# Side-chain replacements in a minibinder against a bacterial ArsR-type domain

The target is a bacterial HTH arsR-type domain-containing protein.

Target sequence: MDPWVFERAARVIRVLGHPLRLRILESLEIGERNVADLQDELEANQAVISQQLAILRAEDVVAARRDGPRGYYRIIEPKVSHILDCIRQCDLPGRNDLIPLAGLAVLGAGVGDRSDGPDGPPGRRPHP

Starting binder sequence: SSDKDELKDQLEKLFDAFAKKLAKFMREKFKKEGGGDPKAIAKAFEKISDAFAKKIDKLAKKLN

Modelled complex:
Amino acid sequence: MDPWVFERAARVIRVLGHPLRLRILESLEIGERNVADLQDELEANQAVISQQLAILRAEDVVAARRDGPRGYYRIIEPKVSHILDCIRQCDLPGRNDLIPLAGLAVLGAGVGDRSDGPDGPPGRRPHP
Amino acid sequence: SSDKDELKDQLEKLFDAFAKKLAKFMREKFKKEGGGDPKAIAKAFEKISDAFAKKIDKLAKKLN
């Protein structure tokens, strides 16, 4: 086994160590999604979703295909499914009440929120 | 060689342990606290992932 394979695995682990990125990947397991789909499903800011998708794409965890003005994302890193399955199956009594990755929706609303910077989207309501 | 098979098995075990650690943290955090402080949760994820990534880096060095 080539040593760079292990270096790749370490990069994958670091990319997966982010709550919103895991939530995005869980949604992509259902099928391809564009940014608007993910924004709606995760109730998260579009700029934050786009930023996390760019990180996932730069690390070759997801790929994008263009469909006119919309980009659709899909998972291309095989270890993602394995890790998500382990997370969902790991010692979760009352699974019908709380799925660990579903709980990350609250984190997605707050955690990756860089859009609150001084230059938020035009028409936002703090005084620019 | 069987050394490569051993290292492959160790890598798989590290991925499993990483996933279990994240799941346990998520379960405990959301079971009682409803998520808690998002910044602290993100930092904990980063700490967990960095620790496991370093273990994988050590395995990579065994192969040169």

All structures and binding effects described here are computed predictions, and none has been measured.

## 1. Ala23→Glu

If I had to sum up the predicted effect of Ala23→Glu in a word, it'd be "worse". In the starting design, our baseline, this alanine on the binder's first helix rests against the target's Ile87 and Cys90. With glutamate there, the model cannot place the binder reliably. I suspect a longer, charged side chain fits poorly against that nonpolar patch.

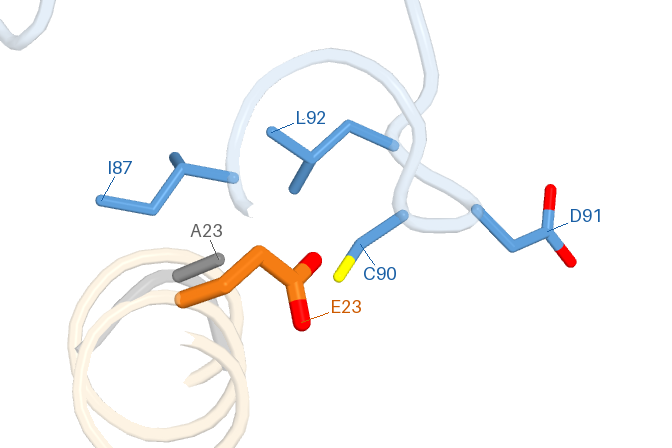
Ala23→Glu near the target's Ile87 and Cys90, with the old side chain gray, the new one orange and target residues blue. Throughout, dashed lines are the polar contacts of just the one model drawn; the description keeps to bonds found in a majority of the models.

## 2. Ala42→Gly

The short version for Ala42→Gly: likely no change in predicted binding. Ala42, on the binder's second helix, leans on the target's Pro19, which glycine only grazes. Binder Arg27 also lets go of target Leu92. Neither contact seems to be worth much, and the baseline stays as it is.

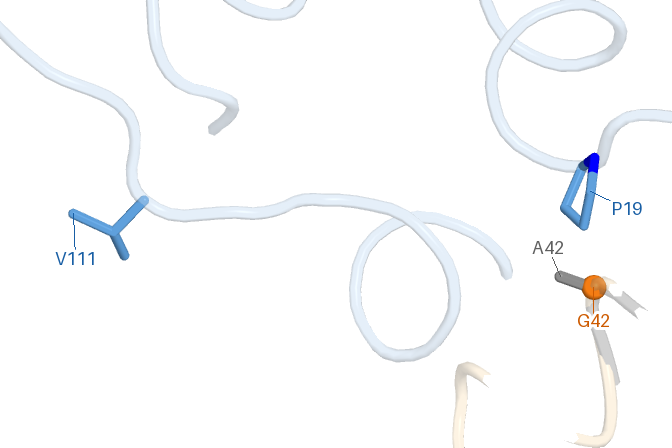
Ala42→Gly with the target's Pro19 and Val111.

## 3. Ala19→Met + Phe45→Met + Ile56→Thr

Introducing Ala19→Met + Phe45→Met + Ile56→Thr sharply lowers the binder's predicted affinity. In the baseline, Ala19 sits against target Ile83 and Cys86, Phe45 covers Gly17, His18, Pro19 and Leu22, and Ile56 meets Phe6, Ala9 and Ala10. The variant has no dependable binding arrangement. Crowding at 19, the missing ring at 45 and a smaller, polar residue at 56 could each contribute.

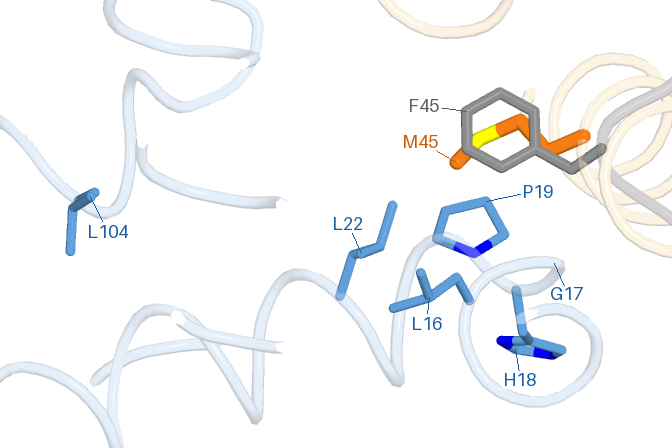
Phe45→Met among the target's Gly17, His18, Pro19 and Leu22.

## 4. Phe18→Ser + Ser49→Tyr

Were the binder to take on Phe18→Ser + Ser49→Tyr, the predicted result would be a large loss of binding. Both original residues contact the target's Ile13, one from each helix, and Phe18 also reaches Leu16. The variant's position on the target is uncertain. My reading is that it strips hydrophobic cover from one side of Ile13 while crowding the other.

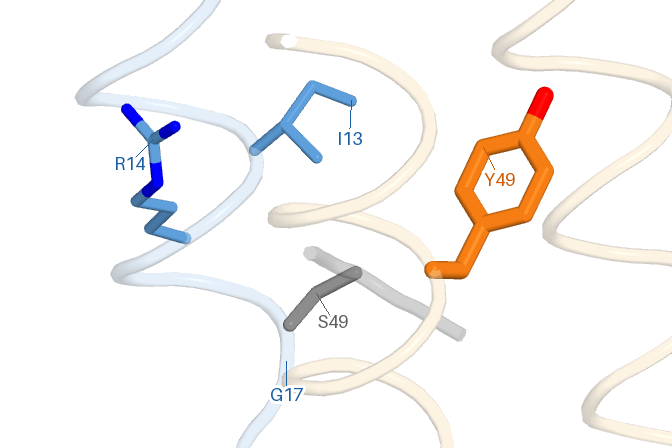
Ser49→Tyr laid onto the baseline pose, beside the target's Ile13, Arg14 and Gly17.

## 5. Ala19→Val + Arg27→Tyr

The way I see it, Ala19→Val + Arg27→Tyr is a loss for predicted binding. The baseline's contacts, Ala19 with target Ile83 and Cys86 and Arg27 with Leu92, give way to a complex too uncertain to interpret. Branched valine is bulkier than alanine and less comfortable in a helix, but the tyrosine could equally be responsible.

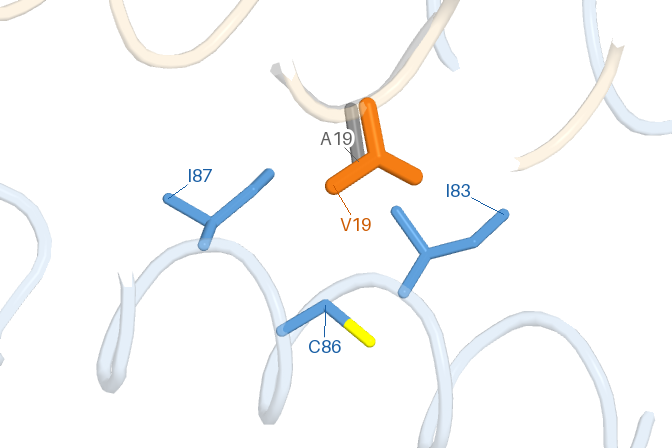
Ala19→Val next to the target's Ile83, Cys86 and Ile87.

## 6. Met26→Ile

In a word, the prediction for Met26→Ile is "better". Methionine on the first helix touches the target's Pro100, whereas isoleucine engages Ile99 and Leu104. Binder Arg27 now meets Ile99 and hydrogen-bonds to the Asp97 backbone, and binder Leu22 reaches Ile87, although Ala19 loses Ile83. A compact, branched side chain may give this hydrophobic stretch of the target a better surface to settle on. This variant becomes the baseline.

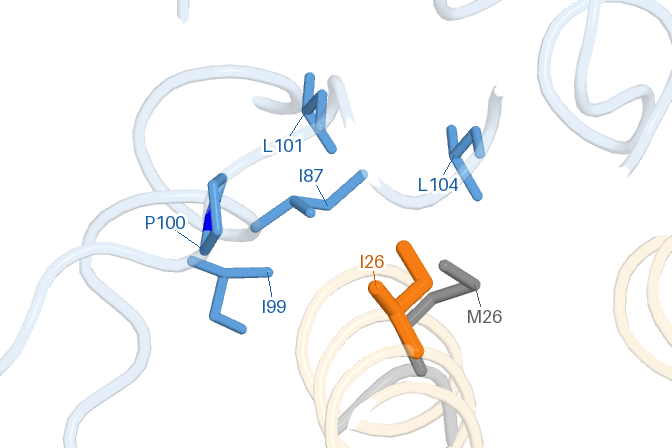
Met26→Ile with the target's Ile99, Pro100 and Leu104.

## 7. Ala19→Met + Ile56→Tyr

The short version for Ala19→Met + Ile56→Tyr: much worse binding is expected. Ala19 lies against target Cys86 and Ile56 against Phe6, Ala9 and Ala10, and enlarging both leaves the model without a convincing complex. These residues face target helices, where there is probably little spare room. Every variant that enlarges Ala19 has fared poorly, though always with other replacements alongside.

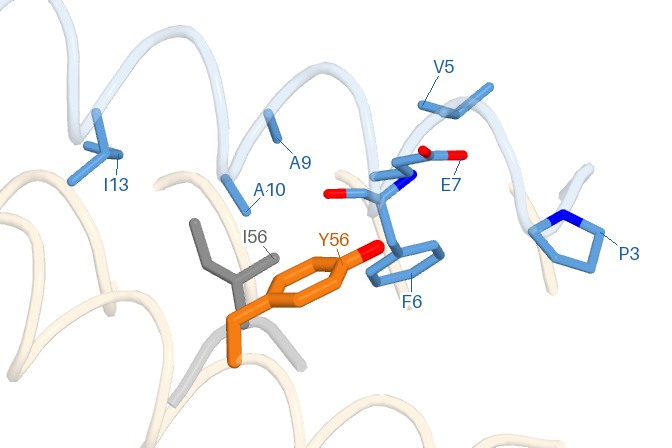
Ile56→Tyr superposed on the baseline pose, near the target's Phe6, Ala9, Ala10 and Ile13.

## 8. Phe15→Asp + Arg27→Ile + Phe45→Tyr

Introducing Phe15→Asp + Arg27→Ile + Phe45→Tyr greatly lowers predicted affinity. No reliable placement emerges, so I can only reason from the baseline. There, Phe15 spans target Ala9, Ile13, Lys79 and Ile83, a largely greasy site where a carboxylate should be costly. Isoleucine cannot make Arg27's side-chain hydrogen bond to the Asp97 backbone, and tyrosine adds a hydroxyl to the ring beside Pro19 and Leu22. I suspect the aspartate most, but it is not tested alone.

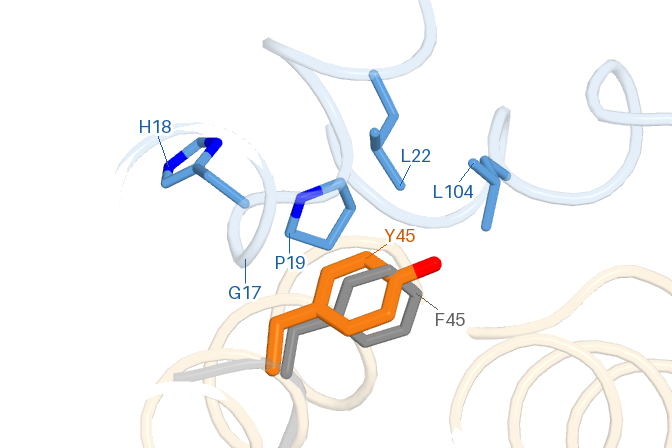
Phe45→Tyr laid onto the baseline pose, with the target's Gly17, His18, Pro19, Leu22 and Leu104.

## 9. Pro38→Met + Ala53→Trp

Were the binder to adopt Pro38→Met + Ala53→Trp, modelled binding would fall steeply. Pro38, at the start of the second helix, contacts target Leu107, while Ala53 tucks against Ala10 and Arg14. The variant cannot be positioned with confidence. A tryptophan where a methyl group sufficed could push the helices apart, and losing the proline may matter too.

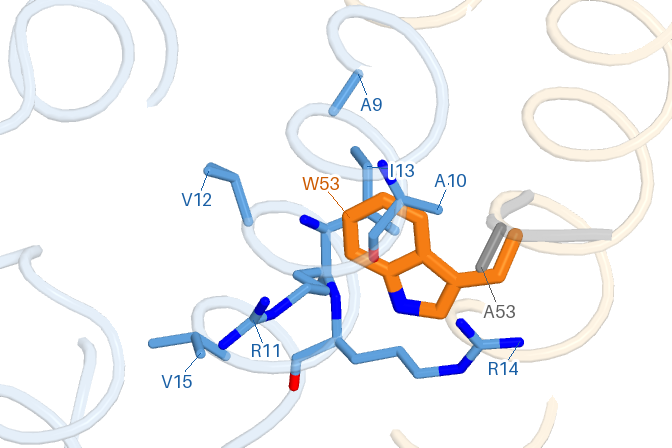
Ala53→Trp superposed on the baseline pose, near the target's Ala10, Ile13 and Arg14.

## 10. Glu46→Ser

As I see it, Glu46→Ser is a non-event for predicted binding. Glutamate only brushes the target's Gly17, and serine does the same. A new contact between binder Leu63 and target Met1 brings no evident benefit. The charge at this second-helix position looks dispensable, and the baseline keeps Glu46.

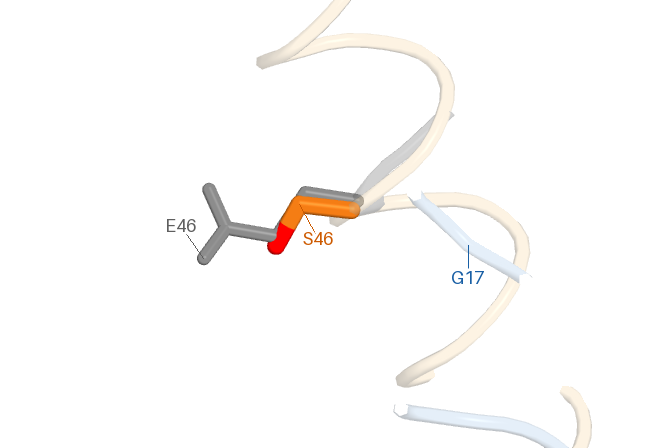
Glu46→Ser beside the target's Gly17.

## 11. Ile41→Arg + Ala60→Gln

My one-word summary of the prediction for Ile41→Arg + Ala60→Gln is "worse". Ile41 makes a hydrophobic contact with target Leu107, whereas arginine merely skims Pro19. Gln60 still touches Phe6, as alanine does. On the first helix, Ala19 regains Ile83 and Arg27 finds Cys90, but Lys20 loses Cys90 and Arg27 releases Asp97 and Ile99. A weaker hold on the target's C-terminal segment is a plausible cause, though either replacement could contribute.

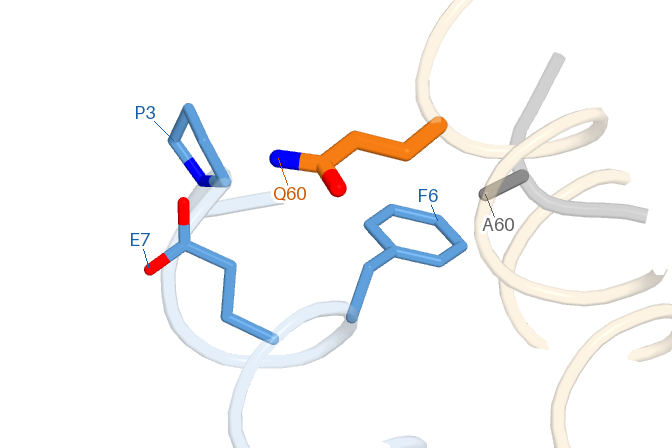
Ala60→Gln with the target's Pro3, Phe6 and Glu7.

## 12. Leu22→Trp + Ser49→Asp

The short version for Leu22→Trp + Ser49→Asp: likely far worse binding in the model. Binder Leu22 contacts target Ile87 and Ser49 contacts Ile13, and the variant has no trustworthy pose. Tryptophan may be too large, and aspartate brings a charge up against a hydrocarbon side chain. Together with the earlier tyrosine, this hints that position 49 prefers something small and neutral, although neither replacement is isolated.

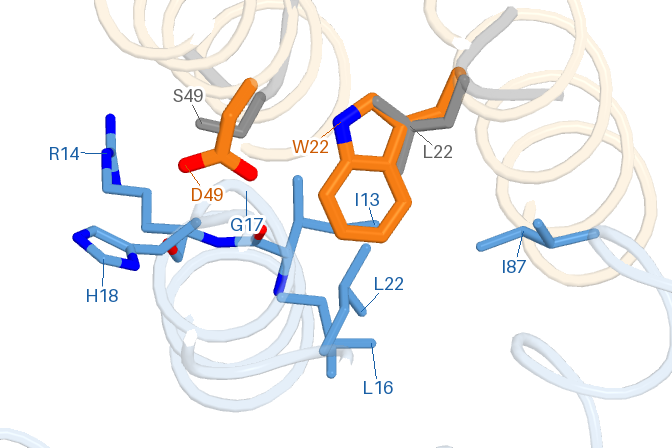
Leu22→Trp + Ser49→Asp laid onto the baseline pose, with the target's Ile13, Arg14 and Ile87.

## 13. Lys4→Asp + Lys20→Arg + Phe30→Glu

Introducing Lys4→Asp + Lys20→Arg + Phe30→Glu into the first helix raises predicted affinity. Lys4 hardly reaches the target's Met1, but aspartate sits against it and hydrogen-bonds to its backbone. Arg20 preserves lysine's contact with Cys90. Glu30 gives up the ring's contacts with Pro100 and Gly103 and only grazes Ala102.

Elsewhere, binder Leu7 gains Phe6 and Ala19 recovers Ile83, while Arg27 loses Asp97 and Ile99. The Met1 hydrogen bond is an attractive explanation, but the credit belongs to the set. All three replacements enter the baseline.

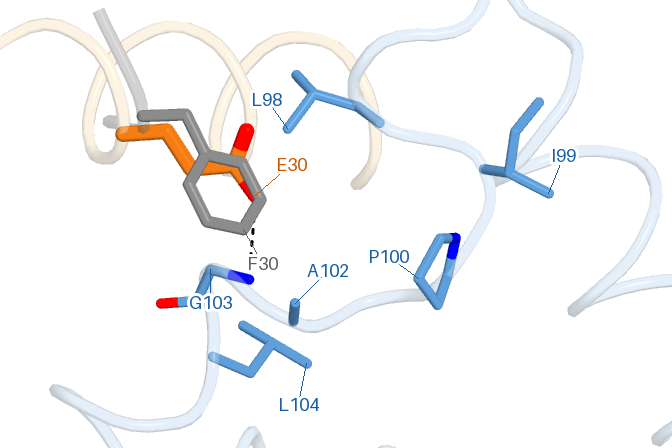
Phe30→Glu near the target's Pro100, Ala102 and Gly103.

## 14. Ile26→Tyr + Glu46→Lys

Were the binder to take on Ile26→Tyr + Glu46→Lys, a loss of binding would be expected. Ile26 now only lightly touches target Ile87, Leu101 and Leu104, and tyrosine lies more fully against Ile99, Pro100 and Leu104. Lys46 forms a backbone-to-backbone hydrogen bond with Gly17, and Arg27 picks up Leu92. However, binder Asp50 loses its salt bridge to Arg14. Lysine one turn away might compete for that aspartate, but the added contacts are a poor guide to this outcome.

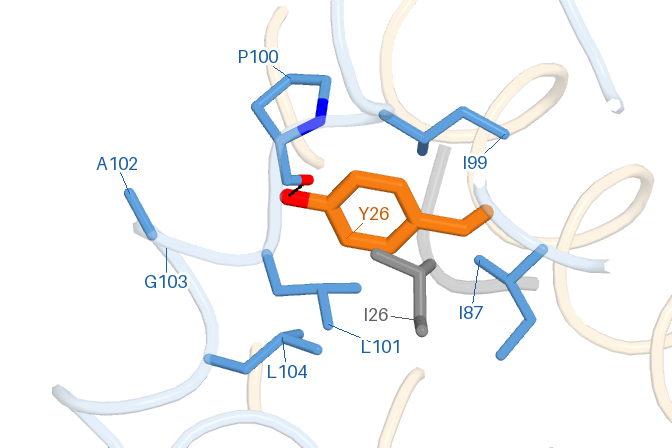
Ile26→Tyr among the target's Ile99, Pro100 and Leu104.

## 15. Lys29→Val

To my eye, Lys29→Val makes no real difference to predicted binding. Neither side chain holds a consistent contact with the target from this spot on the first helix, so the added hydrophobic surface apparently has nothing to work with. Lys29 stays in the baseline.

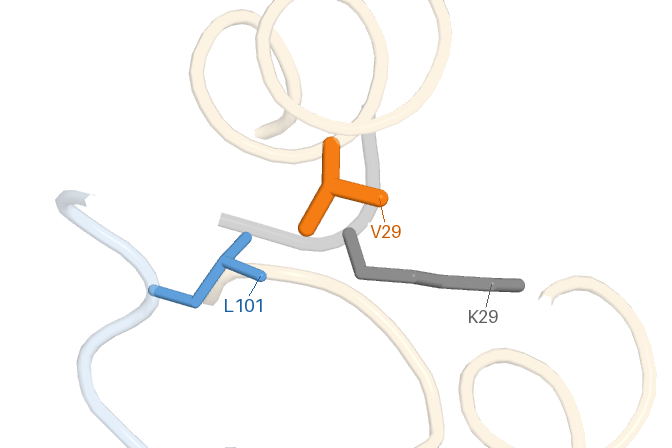
Lys29→Val shown with the target's Leu101.

## 16. Leu7→Met + Phe45→Tyr

If I had to give the prediction for Leu7→Met + Phe45→Tyr one word, it'd be "worse". Met7 keeps the contact with target Phe6, and Tyr45 keeps Gly17, His18, Pro19 and Leu22. Binder Arg27 gains Leu92 and Ala19 loses Ile83. Such similar contacts do not explain the drop, though a partly buried hydroxyl or a more flexible methionine might. The complex does survive, suggesting that Tyr45 alone did not cause the collapse in variant 8.

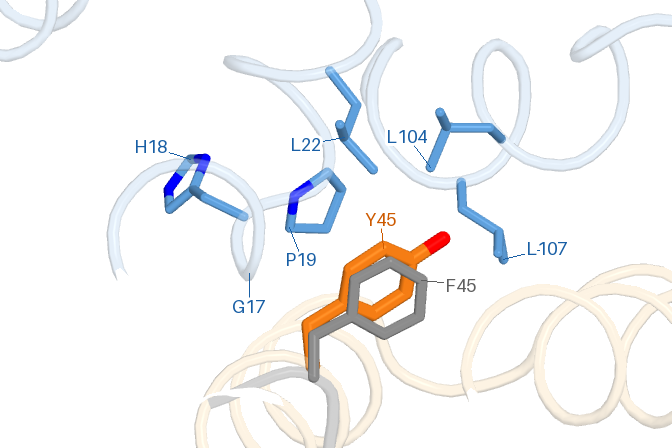
Phe45→Tyr against the target's Gly17, His18, Pro19 and Leu22.

## 17. Arg27→Pro + Asp50→Gly + Leu59→Pro

The short version for Arg27→Pro + Asp50→Gly + Leu59→Pro: a large predicted loss of binding. In the baseline, Arg27 forms a salt bridge with target Asp91, Asp50 forms one with Arg14, and Leu59 contacts Phe6. The model finds no credible complex for the variant. Proline lacks the backbone NH that helical hydrogen bonding needs, so putting one in each helix probably damages the fold as well as the interface.

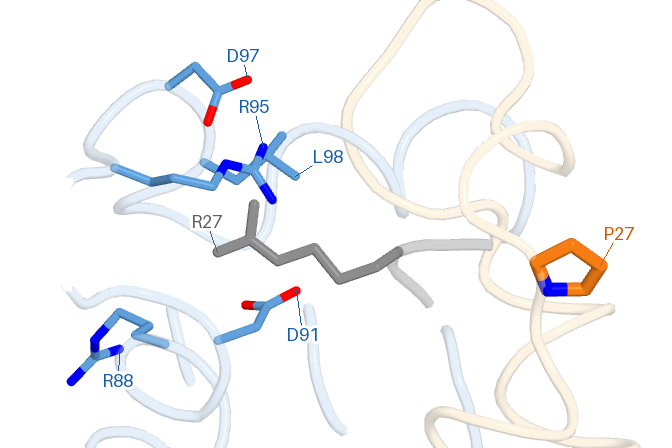
Arg27→Pro superposed on the baseline pose, near the target's Asp91, Arg95 and Asp97.

## 18. Asp50→Gly + Asp57→Glu

Introducing Asp50→Gly + Asp57→Glu raises the binder's computed affinity. Glycine surrenders the salt bridge to target Arg14, but position 57 takes it over: aspartate there has only glancing contact with Ala10 and Arg14, while glutamate rests on Ala10 and pairs with the arginine. Binder Ala19 loses Ile83 again. The extra methylene probably provides the reach, though the two replacements are not separated. Gly50 is evidently tolerated here, which points toward the prolines in variant 17. This pair is carried forward.

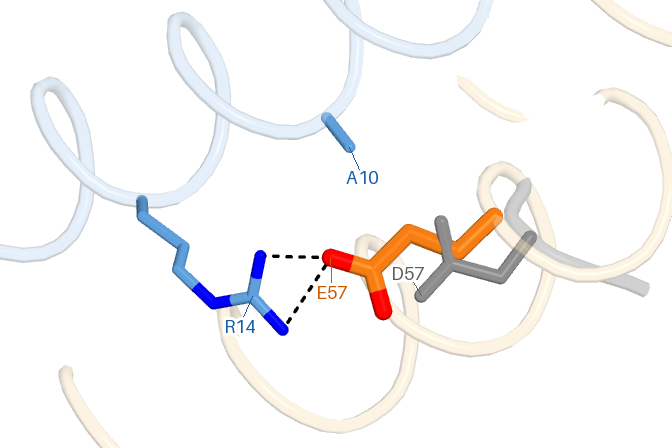
Asp57→Glu with the target's Ala10 and Arg14.

## The best design and what this target wants

Variant 18 is the best design, with a confidently modelled interface and far better predicted binding than the start. It carries Lys4→Asp + Lys20→Arg + Met26→Ile + Phe30→Glu + Asp50→Gly + Asp57→Glu.

Final binder sequence: SSDDDELKDQLEKLFDAFARKLAKFIREKEKKEGGGDPKAIAKAFEKISGAFAKKIEKLAKKLN

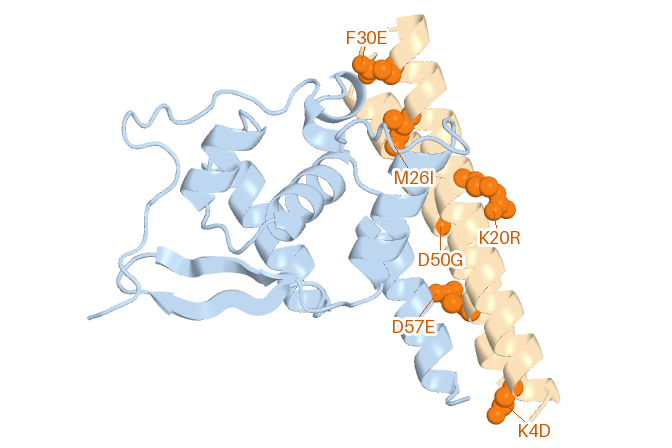
The final complex, with the target pale blue, the binder pale orange and side chains that differ from the start as orange spheres.

The predictions favor a hydrophobic face spread over both binder helices. Phe15, Phe18, Phe52 and Ile56 gather around the target's Ile13, while Leu11, Ile56, Leu59, Ala60 and Leu63 cover its Phe6. Binder Phe45 lies over target Gly17, His18, Pro19 and Leu22, and neither variant with tyrosine nor the one with methionine matches it.

Where the helices approach closely, small residues are favored: binder Ala19 against Cys86, Ala23 against Ile87 and Cys90, Ser49 against Ile13, and Ala53 against Ala10 and Arg14. Only position 23 is tested alone, so the rest is inference from combinations.

Around the edges, the favored design uses acidic side chains, with Asp4 at the target's Met1 backbone, Glu57 at Arg14, and Glu30 now hydrogen-bonded to the backbone of Ala105 and Val106. Isoleucines at binder positions 26 and 41 meet target Val106. The contacts with this C-terminal segment shift between models, so I trust the preference for Ile26 over methionine more than its exact partners.

Positions 29, 42 and 46 appear to tolerate the replacements tried singly. What the predictions disfavor is bulk at the close approaches, charge against the hydrophobic patches, removal of the central aromatic rings, and proline within either helix.